# Mutations in a minibinder against a phenylacetic acid degradation subunit

The target was a putative bacterial multicomponent oxygenase/reductase subunit for phenylacetic acid degradation.

Target sequence: MVMVAAREVAASVTDPEMPMLTLEDLGVLRDVEVDDERVVVTITPTYSGCPAMATMRDDLVHRLRDEGFDDVEVRVSLHPAWSSDWITPRGRAALVEHGLSAPGPAPSHDGPVVLSLQPTRRTLACPRCGSPDVELTSEFGPTACKALYRCTSCLEPFEHVKEI

Starting binder sequence: DLFMEFVFQLFRVLSSFYDNPEKFTNEQLDLLIEDTEIAIRYIKKYGMDDGFEDEYIEYLESSLRKVKRVRRNR

Computed backbone of the complex, before any changes:
């Protein structure tokens, strides 16, 4: 009974950089374990410089304490690595509803991953009008996990959430 | 921050190593060892801003031992 309530609280915490997304929507909530009064929440870091880990930890602790769980520990899981494929369909819809371009399929991990410093090239469409006529205006938006584009058809700027 | 990006890319490579270590060549294993050692040294010297430095170091040190073991058995 208590385990279900603790997981629901943890799942409802939002990404501080993308508040339309919950931790469950983003796929970063890996586990919630309750043992008597102790709650252990396991999260995984994302890639592309969304440096929200400390904030998410603090929010998880705060929200769980507000619900009466006094002993809260937040742990990090580093394997398997987070992938933008883990964003749920609800999370993808929320991004589009808020005018962001959702990430495409993540790169394959069927073999060794070579470390690369090359610029990322993308094919994507404007989330407002659907036009493929878009131009990159900055590889780094408000946070490193987003790139800035402009639709050359409807002339609206938009943010794209990066694949990883 | 380029270092943060390097570290998180390294986590992805290590995750692939854990899944399929036999798919790494000897040269790729040697590079993975070097990059892991660099990451550990940098985090110990400069830290990270997110408060999980100890967890990252423990994971990287454990991973380094496993990668070295695989490389030695080649």
């Amino acid at each position: 009974m208590v385990m279900v309530a603790a997981r629901e609280v943890a799942a409802s915490v939002t990404d501080p950089e993308m508040p339309m997304l919950t931790l469950e929507d983003l796929g970063v909530l890996r586990d919630v374990e309750v043992d008597d009064e102790r709650v252990v929440v396991t999260i995984t870091p994302t890639y592309s410089g969304c440096p929200a880990m400390a904030t998410m930890r603090d929010d998880l602790v705060h929200r769980l304490r507000d619900e009466g769980f006094d002993d809260v520990e937040v742990r990090v899981s580093l394997h398997p690595a987070w992938s933008s494929d883990w964003i749920t369909p609800r999370g993808r819809a929320a991004l589009v509803e808020h005018g962001l371009s959702a990430p495409g399929p993540a790169p394959s991990h069927d073999g060794p991953v070579v470390l690369s410093l090359q610029p990322t090239r993308r094919t994507l469409a404007c989330p407002r009008c659907g036009s493929p006529d878009v131009e990159l205006t900055s590889e780094f938006g408000p946070t490193a996990c987003k790139a800035l584009y402009r639709c050359t058809s409807c002339l609206e700027p938009f943010e794209h959430v990066k694949e990883i | 921050d380029l270092f943060m990006e390097f570290v998180f890319q390294l986590f992805r490579v290590l995750s692939s190593f854990y899944d399929n270590p036999e798919k790494f060549t000897n040269e790729q294993l040697d590079l993975l060892i070097e990059d892991t050692e660099i990451a550990i040294r940098y985090i110990k010297k400069y830290g990270m801003d997110d408060g999980f430095e100890d967890e990252y170091i423990e994971y990287l040190e454990s991973s380094l031992r496993k990668v070295k073991r695989v490389r030695r058995n080649r």

All structures and binding effects described here were computed, and confirming them would take experiments.

## R12->H

With R12->H, the predicted affinity of the binder for the target stayed about where it was. In binder helix 1, R12 lay against target A81. Histidine kept that contact, reached target I164 and hydrogen-bonded to the backbone of target W82. The added contacts brought no clear benefit, and the starting design remained the baseline.

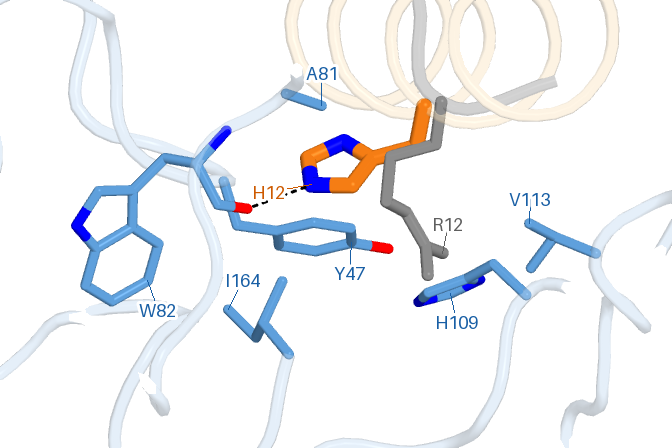
R12->H, with the old side chain in gray, the new one in orange, and target residues including A81, W82 and I164 in blue. Dashes in these pictures mark polar contacts in a single prediction; only those that persist from model to model count as bonds in the text.

## Q28->V

Against the baseline, Q28->V was predicted to make a poorer binder. Both side chains at this helix 2 position rested on target P112, so the contacts did not explain the loss. The β-branched valine may have suited the helix less well. Q28 was retained.

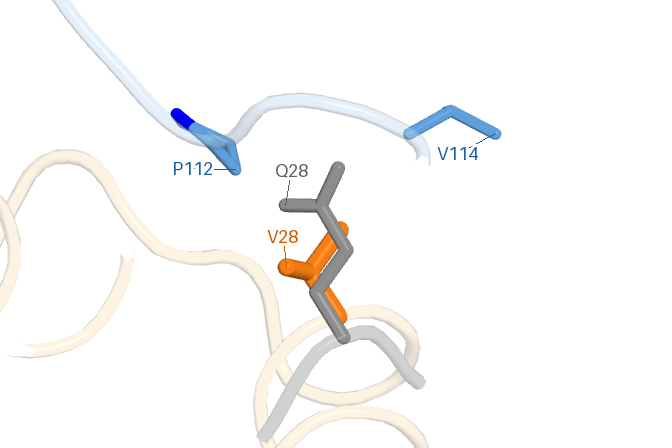
Q28->V beside target P112 and V114.

## E55->Q

For E55->Q, modelled binding to the target got far better. In helix 3, E55 had only grazed target L78, whereas glutamine hydrogen-bonded to the backbone of target strand residues V74 and V76 and lay against R75 between them. An amide can both donate and accept hydrogen bonds, which probably let it pair with the strand as a carboxylate could not.

Elsewhere, binder S15, K23 and D50 gained contacts with target A81, D110 and A54, respectively, while binder Y59 lost touch with target H79. This variant became the baseline.

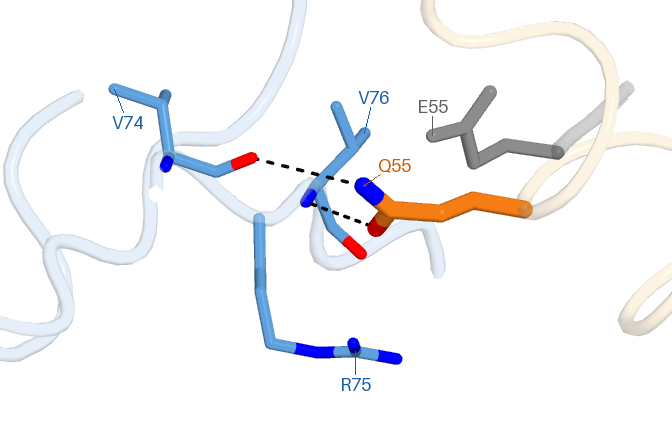
E55->Q with target V74, R75 and V76.

## R12->H on the E55->Q baseline

With R12->H added to the new baseline, predicted binding weakened. Here arginine already touched target A81 and I164 and hydrogen-bonded to the target W82 backbone. Histidine preserved all of this and added target Y47, while binder Q9 also engaged Y47 and binder F6 met target L115. The contacts did not account for the decline, and the mutation was dropped.

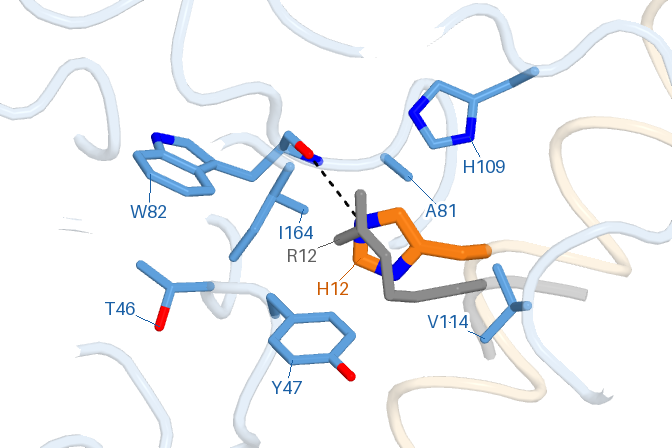
R12->H among target residues including Y47, A81, W82 and I164.

## S15->A

The computed affinity conferred by S15->A trailed that of the baseline. S15, in helix 1, hydrogen-bonded to target H79 and the backbone of target A81. Alanine, lacking the hydroxyl, merely touched H79. Binder D19 picked up a hydrogen bond to that histidine, but binder K23 and F24 lost contact with target D110 and G111. A small polar side chain appeared to suit this target loop, and S15 was kept.

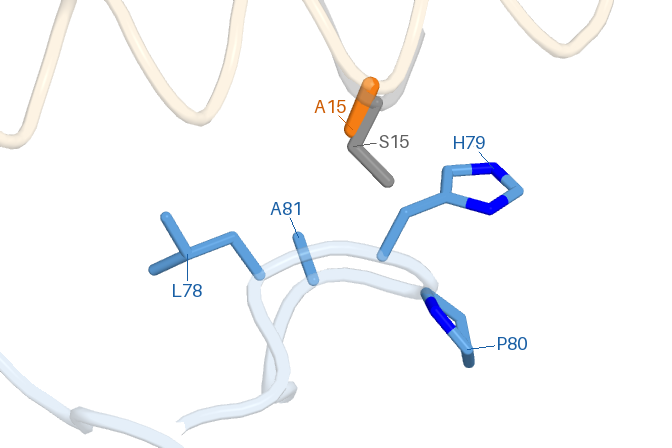
S15->A with target L78, H79, P80 and A81.

## F8->L

Judged against the baseline, the F8->L variant's predicted hold on the target was looser. The helix 1 phenylalanine lay against target loop residues P45 and G49. Leucine kept P45 but exchanged G49 for target Y47, and binder F24 lost contact with target G111. A flat ring probably covered the backbone around the glycine better than a branched chain did, and F8 stayed.

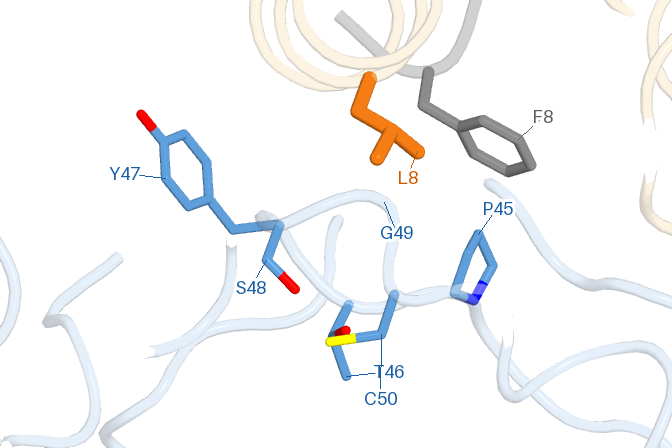
F8->L beside target residues P45 through C50.

## Y59->F

Against the baseline, Y59->F was predicted to yield a better binder. Either ring at this helix 3 position sat against target L78, and no contact change accounted for the gain. Removing the hydroxyl may have lowered the cost of burying the ring beside a hydrophobic leucine. The baseline now carried both E55->Q and Y59->F.

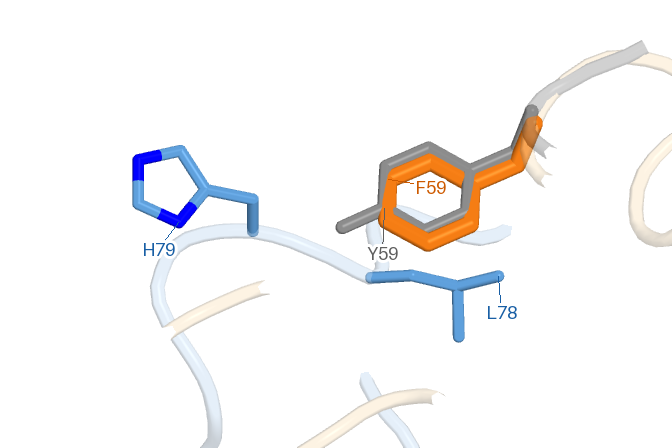
Y59->F next to target L78 and H79.

## R12->H on the E55->Q, Y59->F baseline

On this baseline, R12->H made modelled binding far worse. Histidine retained the hydrogen bond to the target W82 backbone but traded target I164 for Y47 and A81. Binder Q55 also lost its bond to the target V74 backbone while gaining contact with target V76. Arginine's reach or charge may have mattered, although the contacts did not show clearly why the same mutation had been harmless in the starting design. R12 was retained.

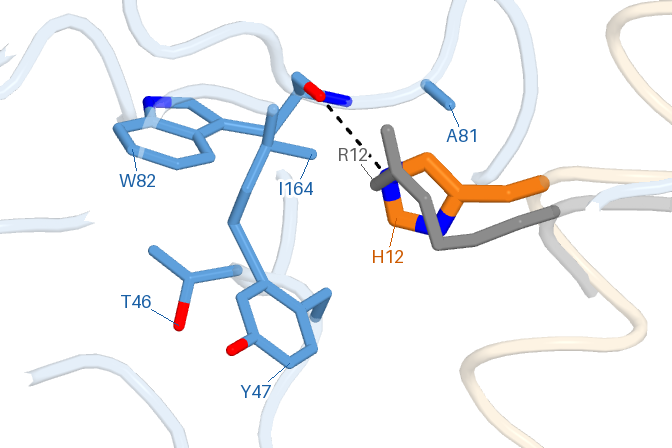
R12->H with target T46, Y47, A81, W82 and I164.

## D49->G

For D49->G, predicted binding stayed roughly where it was. This binder loop aspartate only brushed target C50 and A54, and glycine made no lasting contact. The side chain appeared to contribute little, and the baseline was unchanged.

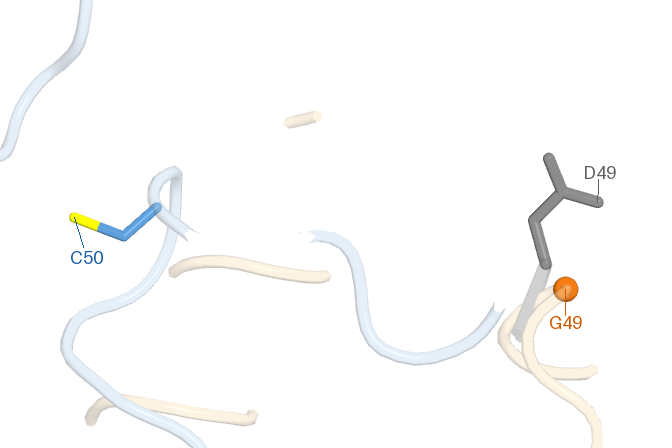
D49->G near target C50.

## M4->T

With M4->T, computed binding held about steady. Threonine preserved the contact between this helix 1 position and target C50, suggesting that methionine's length was unnecessary. Binder S15 stopped packing against target A81 at no evident cost. The mutation was not carried forward.

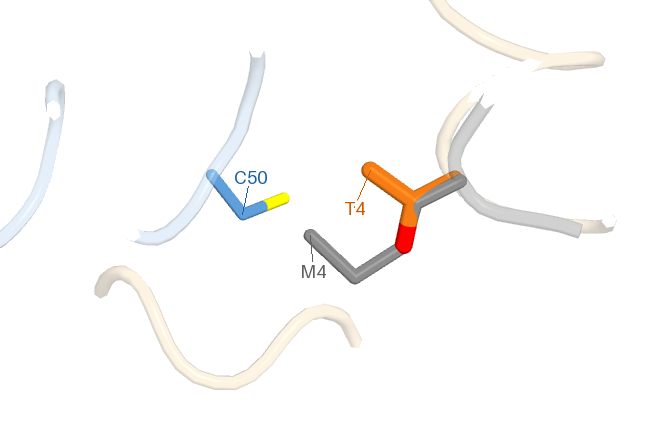
M4->T beside target C50.

## V13->S

The predicted affinity conferred by V13->S roughly equalled that of the baseline. V13, in helix 1, had no persistent target contact, whereas serine hydrogen-bonded to the backbone of target V113. The new bond may only have replaced one to water. V13 remained.

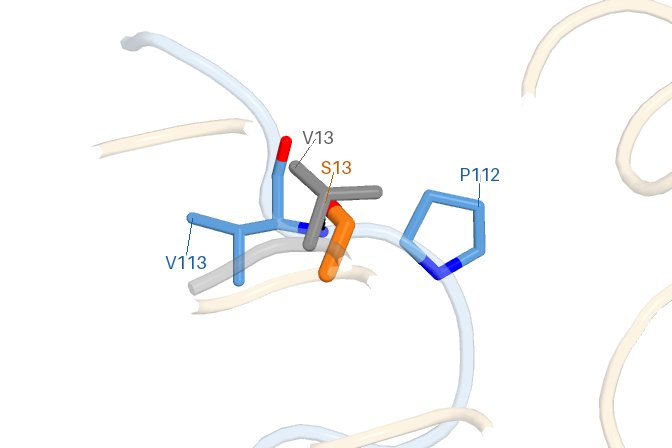
V13->S with target P112 and V113.

## Q55->Y

Relative to the baseline, the Q55->Y variant's modelled hold on the target was looser. Tyrosine lay against target R75 and V76 and hydrogen-bonded to target E73, but gave up glutamine's bonds to the target V74 and V76 backbone. Binder S15 also lost its packing against target A81. The result supported the inference that this strand favored an amide over aromatic bulk, and Q55 was kept.

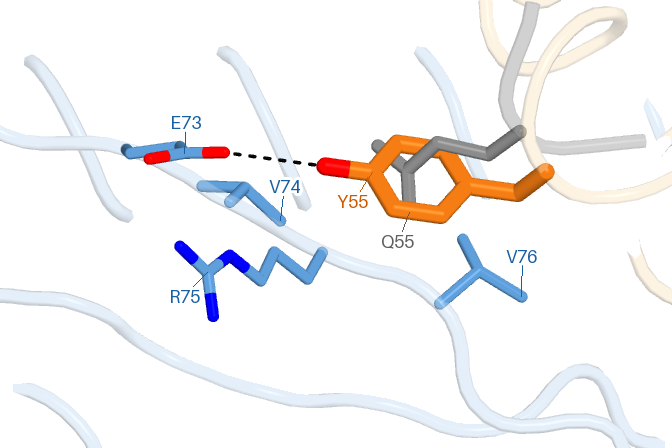
Q55->Y alongside target E73, V74, R75 and V76.

## Y18->V

With Y18->V, the binder's expected affinity was essentially unchanged. Valine maintained the contact from this helix 1 position to target H79, so a ring seemed dispensable. Binder D19 gained a hydrogen bond to the same histidine, perhaps offsetting the loss of binder Q55's bond to target V74 and binder S15's packing on target A81. The baseline kept Y18.

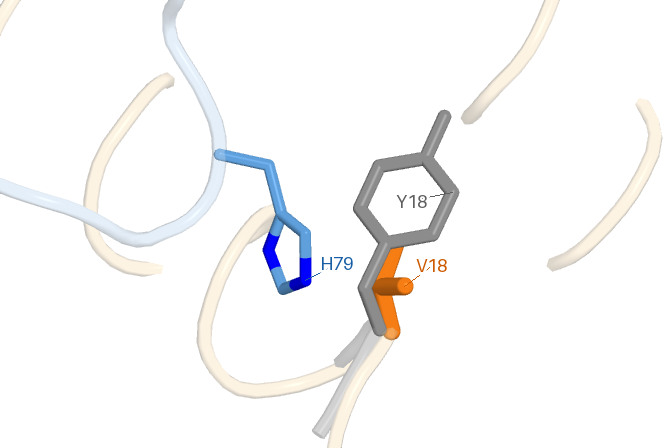
Y18->V next to target H79.

## R12->M

Against the baseline, R12->M was predicted to leave a far poorer binder. Arginine had bonded to the target W82 backbone and rested on target I164, but methionine only skimmed target Y47, A81 and I164. A long nonpolar chain thus seemed no substitute for the guanidinium group. The lost bond was unlikely to be the whole explanation, since histidine had kept it and also fared far worse on this baseline. R12 stayed.

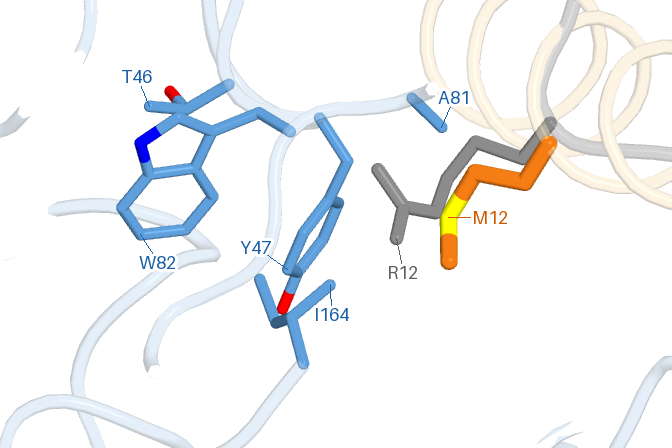
R12->M with target T46, Y47, A81, W82 and I164.

## D50->Y

For D50->Y, computed binding got worse. The side-chain contact of this binder loop residue shifted from target C50 to target P51, while its backbone hydrogen bond to target R57 persisted. Binder Y56 gained contact with target V76, and binder S15 no longer packed against target A81. The bulky ring, or the loss of negative charge near the target arginine, may have been responsible. D50 was retained.

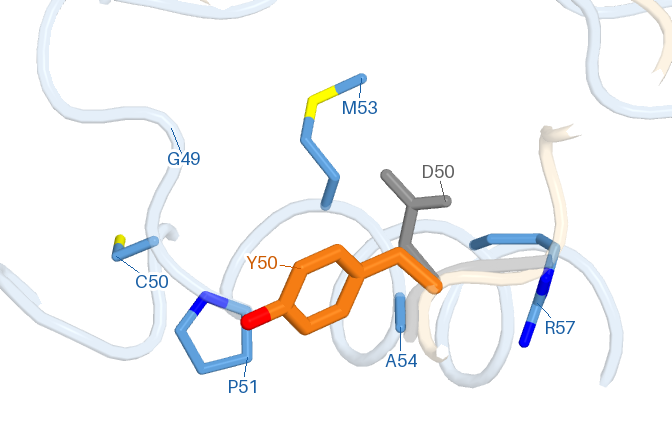
D50->Y among target residues including C50, P51 and R57.

## Q28->D

With Q28->D, predicted binding held about steady. Aspartate rested on target P112 as glutamine had, and binder V13 and S15 gained packing against target V113 and H79. Aspartate is also a weak helix former, so valine's earlier penalty may have reflected its branched shape or nonpolar character more than helix preference. The mutation was not adopted.

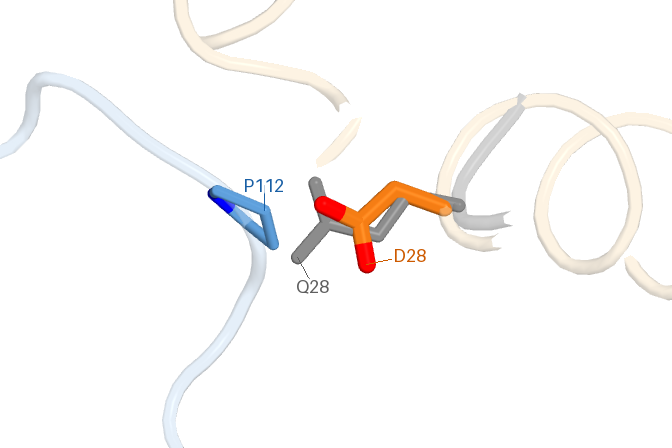
Q28->D beside target P112.

## The final design and the target's preferences

The best design carried E55->Q and Y59->F and was predicted to bind far better than the starting design, with a confidently modelled interface.

Final binder sequence: DLFMEFVFQLFRVLSSFYDNPEKFTNEQLDLLIEDTEIAIRYIKKYGMDDGFEDQYIEFLESSLRKVKRVRRNR

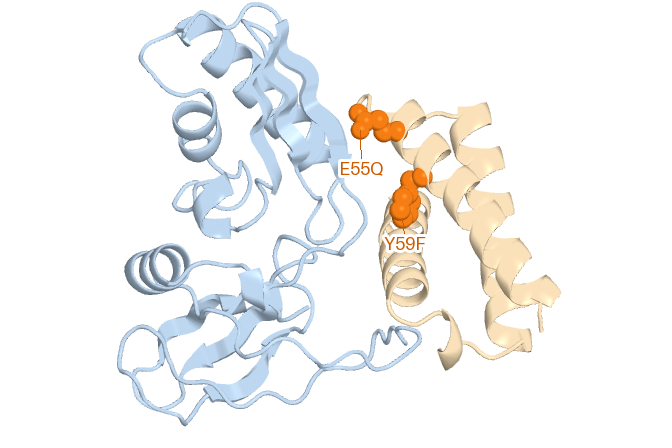
The final complex, with the target in pale blue, the binder in pale orange and the side chains changed by E55->Q and Y59->F as orange spheres.

The predictions favored a binder that combined hydrogen bonds to the target backbone with aromatic packing. In helix 3, they favored glutamine at position 55, pairing with target V74 and V76, and phenylalanine at 59, against target L78. Binder F11 and Y56 also met that leucine, and binder F52 covered target M53, R57, V74 and V76, but these positions were not varied. In helix 1, the preferences were an aromatic ring at 8 for the target loop around P45 and G49, arginine at 12 for target W82 and I164, and serine at 15 for target H79 and A81. Aspartate suited binder position 50, and a polar side chain suited 28.

The predictions disfavored glutamate or tyrosine at binder position 55, leucine at 8, alanine at 15, valine at 28, tyrosine at 50 and, most strongly in the improved design, histidine or methionine at 12. Binder positions 4, 13, 18 and 49 each tolerated the smaller residue tried, with no clear predicted gain.